Designing a Minibinder for the Acetolactate Synthase Small Subunit

The target is the small subunit of acetolactate synthase, with the sequence: MRHIISLLLENQPGALSRVVGLFSQRGYNIESLTVSPTDDETLSRMNITTTSDEMQLEQIQKQLHKLIDVLKVQEVTEYEHIERELMMVKVKASGFARAEVKRTADIFRGQIVDVTASQYTVQLAGTSEKLDAFIQAISEVTEVVEVARSGVVGIARGERALKP

The starting design is: SRKRRRFFEIIDEAIDLYLREQREARAEDGQTLSLSVRNDGDYAVVEITDNDGDIALRITRRLS

A model of the two together, with the target as the first chain:
């Protein structure tokens, strides 16, 4: 089962590496990892996407809470939440395909962010499922040249917040 | 596994790079940077972005 774990970390030397080291040393999976600033420059927010069973997830959370730099841990997928991933997809867009790529991007509410004589780059934000569906749809129209995906960022809906 | 070990090595390198870039950006312009690392199965993708969402650095590495 895929889980999104959000952490609030103090910006101390080695803090990020200690979190990653926990996953590495214990054999836990990381599919994606993001780090972003908060409005408090002493704190960072980290999002880790992992595939684990409920026993592993419980151990991950328990071990994360033991790290001195970690102030808060939230398993975001436990709550009603929003998750987003950014993708940029470079595709061949010459001849017949040029109009079809634009139509497909428009259907998915993506944005063409770069244009050459033979290629389009489409930016799309959404759930991983939406991004996967776009790749499948565009692959039926033209050749995919390059895919860049940011990894998932997640946040709980409503009043719940990841705060010190 | 070899792919898993290589991915974690890439994450460690990405963190070191991010921390260096973050220090320079903060000192120069007061900018803050964000880090993203993703496992695509065959590739690891590292991106560092600025406040405006522009990609300051993008690195792709083969895992196999």
């Amino acid at each position: 089962m895929r889980h999104i774990i959000s952490l609030l970390l103090e910006n101390q030397p080695g803090a990020l590496s200690r979190v990653v080291g926990l996953f590495s040393q214990r054999g836990y999976n990381i599919e994606s990892l993001t780090v972003s600033p908060t409005d408090d420059e002493t704190l960072s927010r980290m999002n880790i996407t992992t595939t684990s069973d409920e026993m592993q997830l419980e151990q991950i959370q328990k071990q994360l809470h033991k790290l001195i730099d970690v102030l808060k841990v939230q398993e975001v997928t436990e709550y009603e939440h929003i998750e987003r991933e950014l993708m940029m997809v470079k595709v061949k867009a010459s001849g017949f395909a040029r109009a079809e790529v634009k139509r497909t991007a428009d259907i998915f509410r993506g944005q063409i962010v770069d244009v050459t004589a033979s290629q389009y780059t489409v930016q799309l934000a959404g759930t991983s499922e939406k991004l996967d569906a776009f790749i499948q749809a565009i692959s039926e129209v033209t050749e995919v040249v390059e895919v860049a995906r940011s990894g998932v960022v997640g946040i709980a809906r409503g009043e719940r917040a990841l705060k010190p | 596994s070899r792919k898993r070990r290589r991915f974690f090595e890439i994450i460690d390198e990405a963190i070191d790079l991010y921390l260096r870039e973050q220090r320079e950006a903060r000192a120069e312009d007061g900018q803050t940077l964000s880090l993203s690392v993703r496992n695509d199965g065959d590739y690891a993708v590292v991106e560092i972005t600025d406040n405006d969402g522009d990609i300051a650095l993008r690195i792709t590495r083969r895992l196999s």

All effects described here derive from computer-predicted structures assessed at the binding interface, and none is measured.

The first variant combines Phe7Tyr and Arg58Gln, which together are predicted to be harmless. In the binder's first helix, Tyr7 still rests against target Ile30 and adds a hydrogen bond to its backbone. In the third strand, Gln58 gives up the arginine's salt bridge with target Glu146. That bridge may be dispensable, or its loss may be offset. The starting design remains the running best.

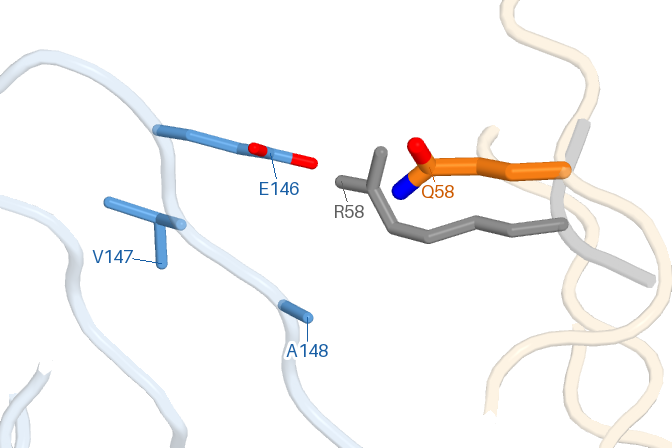
Arg58Gln is shown with the old side chain in gray, the new one in orange, and target Glu146, Val147 and Ala148 in blue. Throughout, dashed lines are the polar contacts of just the one model drawn; the text counts only contacts that most of the models share.

Ala27Arg is predicted to leave binding about the same. Neither residue at this position in the binder's helix makes steady contact with the target, so the added length and charge appear to have nothing to act on.

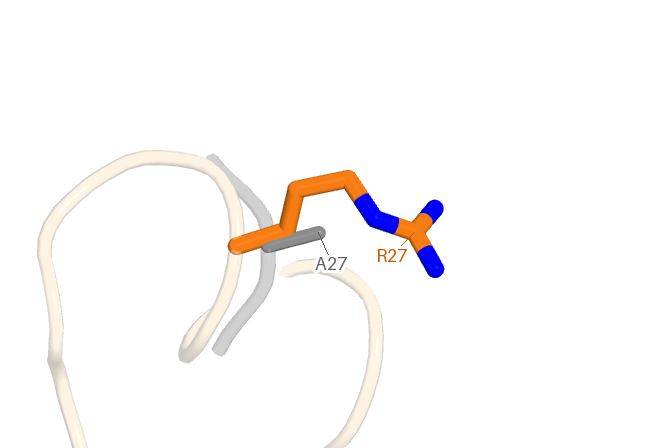
Ala27Arg is shown with no target residue close enough to be drawn.

Ser34Asn with Arg38Gln, both in the binder's first strand, is predicted to be neutral. Asn34 turns a simple contact with target Ser36 into a hydrogen bond. Gln38 keeps the arginine's hydrogen bond to the backbone of target Arg149, while its packing shifts from target Ser32 and Arg149 to Gly151. A positive charge at position 38 does not seem essential in this design.

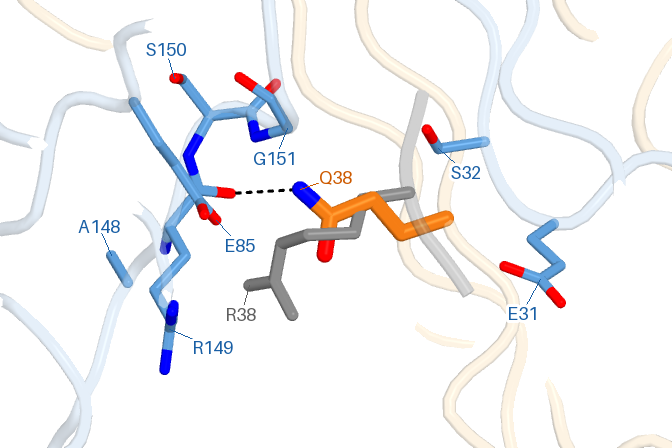
Arg38Gln is shown near target Ser32, Arg149 and Gly151.

Pairing Ile11Ala with Arg38Ile also makes little difference to predicted binding. Ile11, in the binder's helix, lies against target Val20 and Ile30, whereas alanine only grazes Val20. Ile38 loses the hydrogen bond to target Arg149 but lies along Arg149, Ser150 and Gly151, and binder Val37 gains packing against target Leu33. These new contacts may compensate for the smaller residue in the helix.

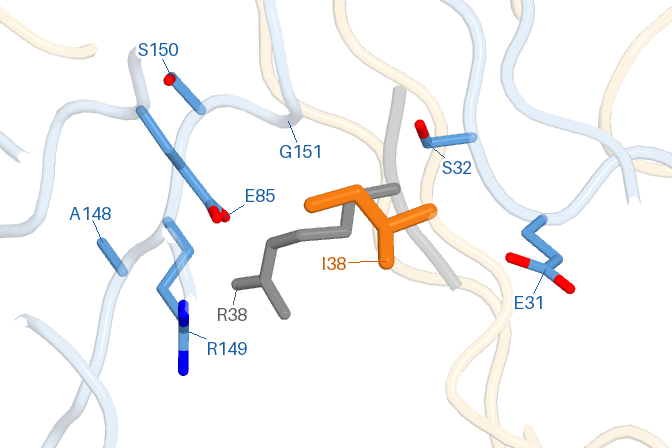
Arg38Ile is shown beside target Arg149, Ser150 and Gly151.

The variant carrying Arg38Glu and Arg58Lys is predicted to bind worse. Lys58 preserves the salt bridge with target Glu146. Glu38, however, loses the contacts with target Arg149 and places a negative charge near target Glu85. Since glutamine and isoleucine are tolerated here, repulsion is a plausible cause, although the two mutations are not separated.

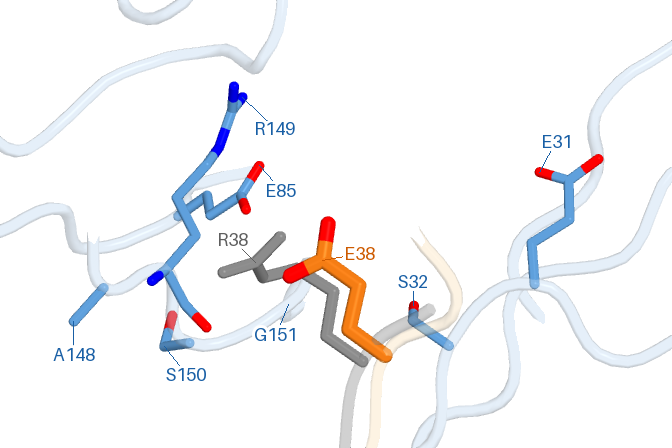
Arg38Glu is shown with target Ser32, Glu85 and Arg149.

Combining Arg38Glu with Arg58Tyr is likewise predicted to impair binding. Tyr58 trades the salt bridge for a hydrogen bond to the backbone of target Val147 and contact with Ala148. Glu38 finds a hydrogen bond to the backbone of target Gly151 but still sits near Glu85. A similar decline with two different partners strengthens the suspicion that an acid is unsuitable at binder position 38.

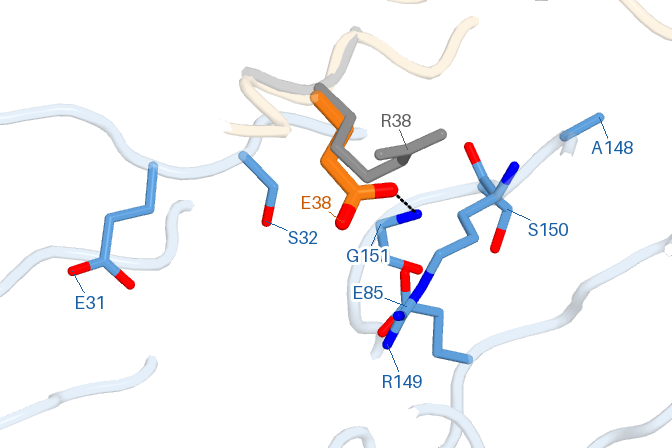
Arg38Glu is shown with target Ser32, Glu85 and Gly151.

Arg4Met is predicted to be harmless. Near the start of the binder's helix, Arg4 hydrogen-bonds to the backbone of target Ser24 and touches Gly27, while methionine makes no lasting contact. These interactions appear to contribute little. The starting design is still the running best.

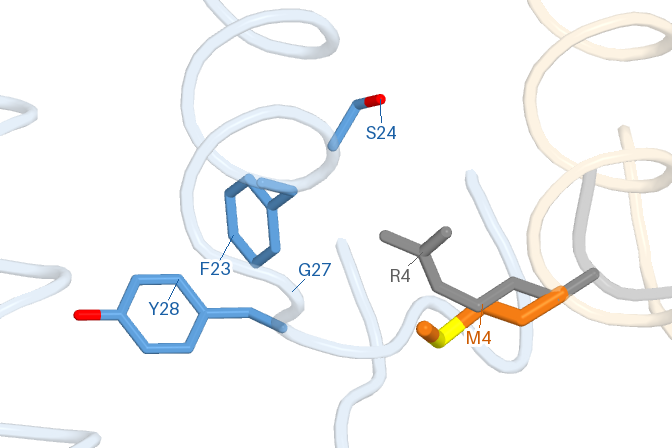
Arg4Met is shown near target Phe23, Ser24, Gly27 and Tyr28.

Asp12Phe together with Asp40Met is predicted to boost binding. Asp12 in the binder's helix hardly reaches target Val20, but Phe12 spreads across Ser17, Val20, Gly21 and Ser24 on the target's helix. Small residues such as glycine and serine leave room for an aromatic ring. Loop position 40 of the binder makes no steady contact before or after, while binder Arg38 gains a salt bridge with target Glu85 and contact with Gly151. The ring offers the most direct explanation, though its effect is not isolated. This variant becomes the running best.

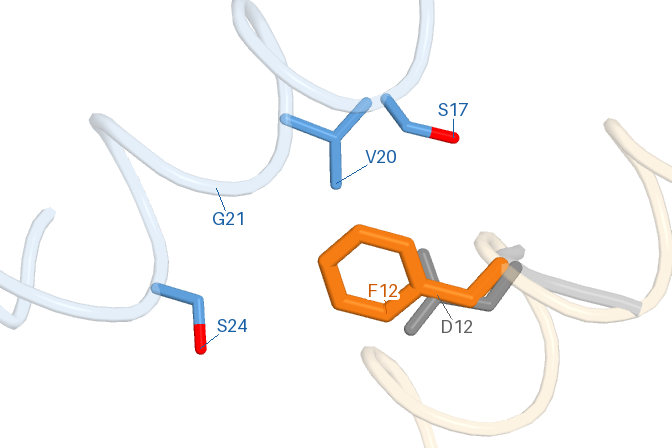
Asp12Phe is shown against target Ser17, Val20, Gly21 and Ser24.

With Ile15Glu, the design is predicted to bind far worse. Like the isoleucine, Glu15 in the binder's helix lies against target Leu16 and Val20, and it adds hydrogen bonds to the side chain and backbone of target Ser17. These probably cannot repay the cost of removing water from a carboxylate and holding it against a hydrophobic surface. Ile15 is retained.

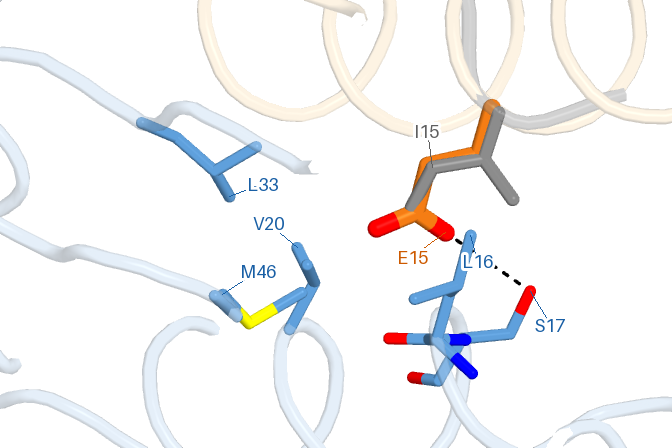
Ile15Glu is shown beside target Leu16, Ser17 and Val20.

The combination of Leu19Glu and Thr32Ser is predicted to be helpful. Leu19 in the binder's helix only brushes target Leu16, and Glu19 makes similarly faint contact with Gln12, Gly14, Ala15 and Leu16. In the binder's loop, Ser32 meets target Pro37 just as threonine does. A polar residue may suit the rim of the interface better than leucine, but the contacts do not explain the gain. Both mutations enter the running best.

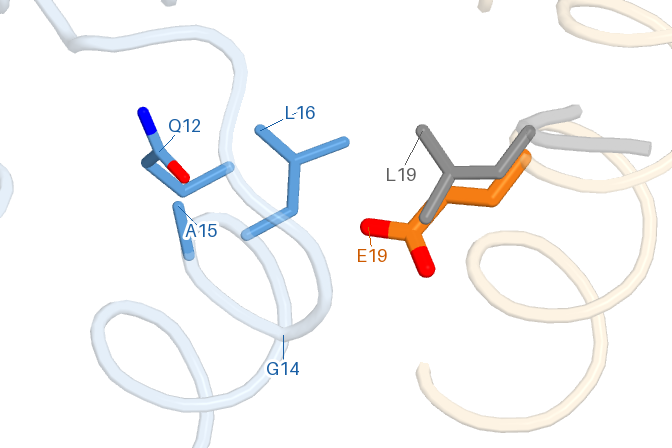
Leu19Glu is shown near target Gln12, Gly14, Ala15 and Leu16.

Ser36Ala has no appreciable effect on predicted binding. Ser36 in the binder's first strand touches target Ser150 and hydrogen-bonds to its backbone, whereas alanine only skims Leu33, Thr34 and Ser150. The hydroxyl appears optional, and the running best keeps its serine.

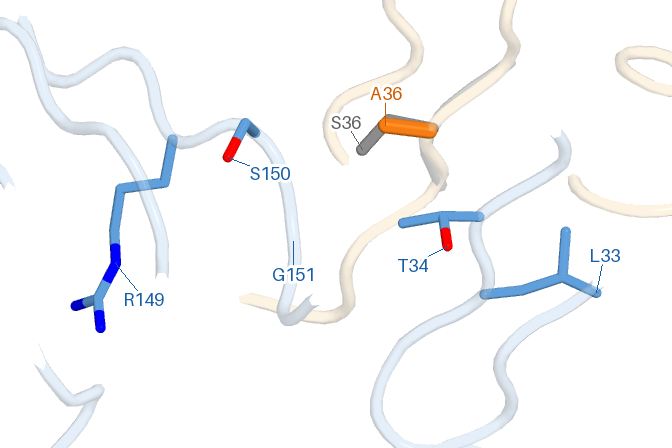
Ser36Ala is shown near target Leu33, Thr34 and Ser150.

Val45Thr is predicted to improve binding. Val45, in the binder's second strand, has no steady target contact, while Thr45 sits against target Ala148 and hydrogen-bonds to the backbone of Arg149. Threonine has nearly the shape of valine, so it can plausibly supply a hydroxyl without disturbing the strand. Binder Met40 also gains contact with target Arg149, and binder Arg38 with Glu85, although binder Arg58 loses a hydrogen bond to the backbone of target Val147. Thr45 is carried into the running best.

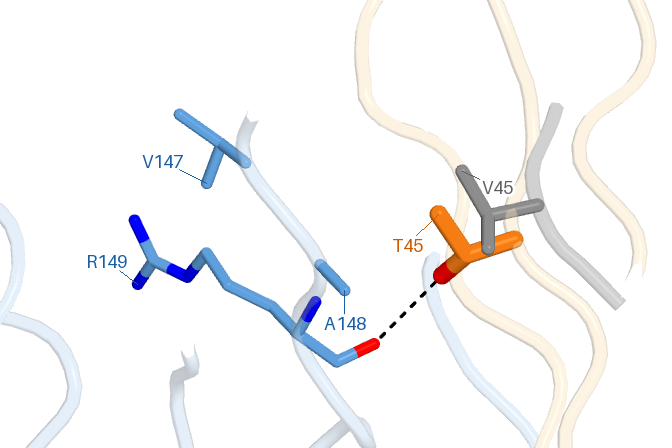
Val45Thr is shown beside target Val147, Ala148 and Arg149.

Asp29Thr with Ser32Thr is predicted to be neutral, leaving the running best unchanged. Binder position 29 stays clear of the target, and position 32 contacts target Pro37 with either residue. Because restoring Thr32 has no evident cost here, the earlier gain more likely comes from Leu19Glu than from Thr32Ser.

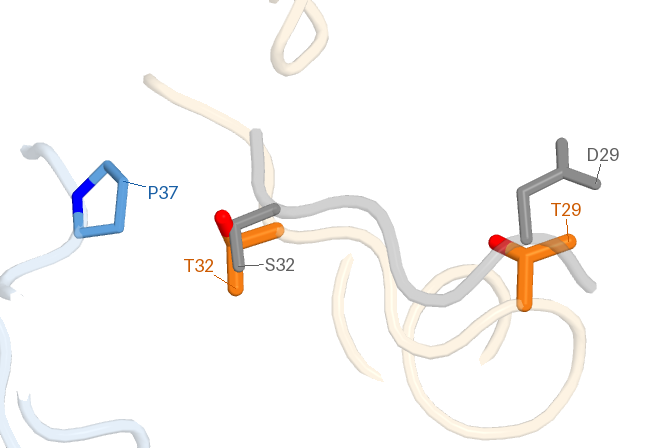
Ser32Thr and Asp29Thr are shown with target Pro37.

Ile11Ser and Leu35Ala together are predicted to diminish binding sharply. Ser11 loses the binder's packing against target Val20 and Ile30, keeping only glancing contact with Val20 and Leu33. Ala35, in the binder's first strand, maintains backbone pairing with target Val35 but no longer covers it with a side chain. Binder Phe7 also parts from target Glu31, and new contacts from binder Arg26 and Val37 do not make up the difference. As Ala11 is tolerated in an earlier variant, the damage may come from the polar serine, the loss of Leu35, or both.

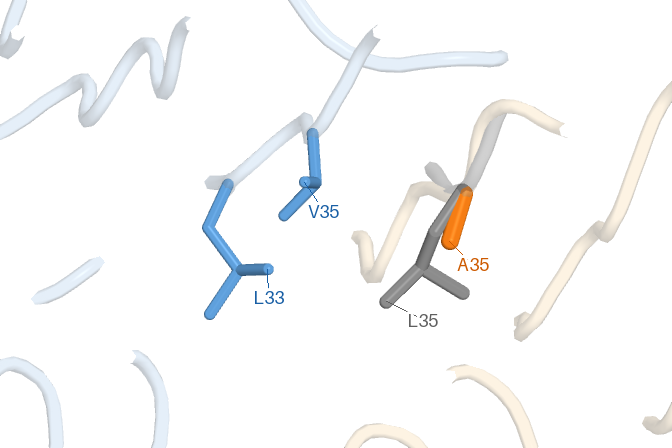
Leu35Ala is shown with target Leu33 and Val35.

Ser34Glu with Arg38Asn is predicted to be harmful. Binder Glu34 touches target Ser36 as the serine does. Binder Asn38 hydrogen-bonds to the backbone of target Arg149 but gives up the arginine's packing and its salt bridge with Glu85. That bridge is absent from the starting design, which could explain why uncharged replacements are tolerated there. The new charge at position 34 may also contribute.

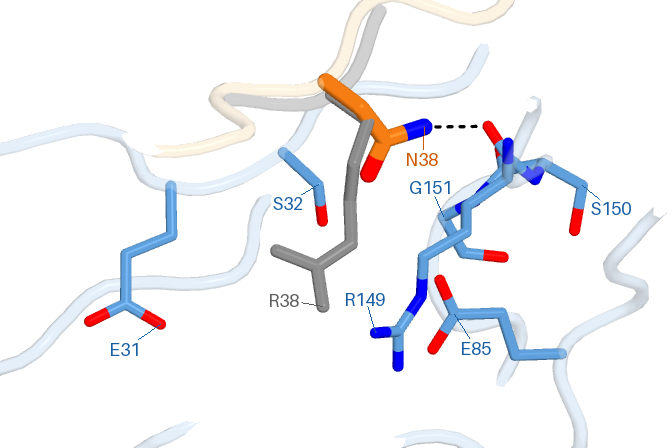
Arg38Asn is shown near target Glu85 and Arg149.

The variant with Ile11Phe and Met40Lys is predicted to bind much worse. Phe11 keeps contact with target Val20 and Ile30 and reaches Leu33, but binder Tyr18 and Leu35 both lose their packing against target Val35, and binder Phe7 leaves target Glu31. This suggests that the larger ring displaces its neighbours. Meanwhile, Lys40 replaces the methionine's contacts with target Val147 and Arg149 with a positive charge close to that arginine. Either crowding or repulsion could account for the decline, and neither mutation is kept.

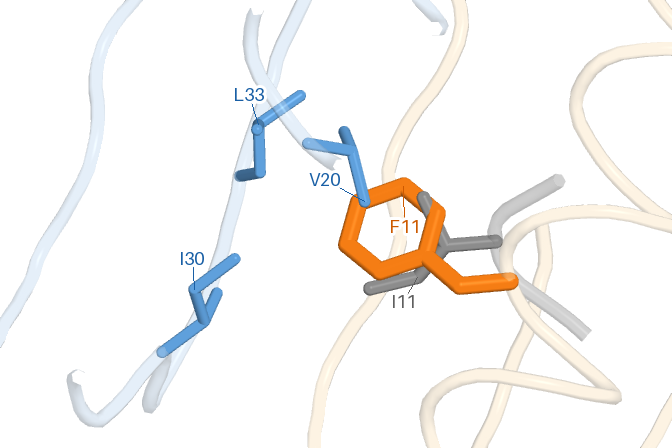
Ile11Phe is shown against target Val20, Ile30 and Leu33.

Glu19Asp is predicted to be harmless. Binder Glu19 makes only faint contact with target Gly14 and Leu16, and the shorter aspartate only with Leu16. The length of the acidic side chain seems to matter little, and Glu19 stays.

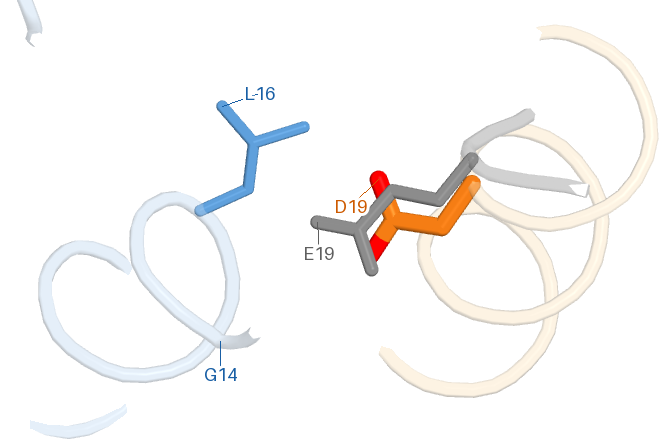
Glu19Asp is shown near target Gly14 and Leu16.

The best design overall carries Asp12Phe, Leu19Glu, Thr32Ser, Asp40Met and Val45Thr. It is predicted to bind far better than the starting design, and its interface is modelled with confidence. Its sequence is: SRKRRRFFEIIFEAIDLYEREQREARAEDGQSLSLSVRNMGDYATVEITDNDGDIALRITRRLS

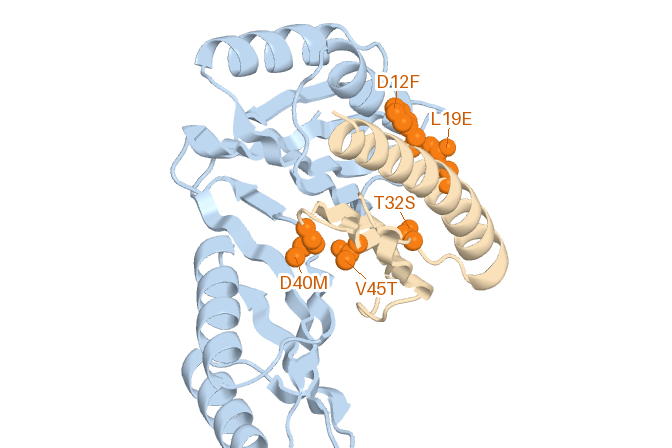
The final complex is shown with the target in pale blue, the binder in pale orange, and side chains that differ from the start as orange spheres.

The predictions favor a binder whose helix presents a hydrophobic face to target Leu16, Val20, Phe23 and Ile30. Binder Phe7, Phe8, Ile11, Ile15 and Tyr18 form this face, and an aromatic ring at position 12 extends it over target Gly21 and Ser24. Position 15 should stay nonpolar, and isoleucine is the safest choice at 11, where variants containing serine or phenylalanine fare poorly. At the rim, position 19 accepts either acidic residue.

Beside the helix, the modelled interface rests on backbone pairing of binder Leu35, Val37 and Asn39 with target Val35, Leu33 and Glu31, with the Leu35 side chain worth preserving. Around target Glu85 and Val147 to Arg149, the predictions favor arginine at binder position 38, an uncharged side chain such as methionine at 40, and threonine at 45 to hydrogen-bond with the target's backbone. Binder positions 4, 27, 36 and 58 appear more permissive. The changes to avoid are those that bury a charge in the hydrophobic face, hollow out or crowd that face, or bring an acid near target Glu85 or a lysine at binder position 40 near target Arg149.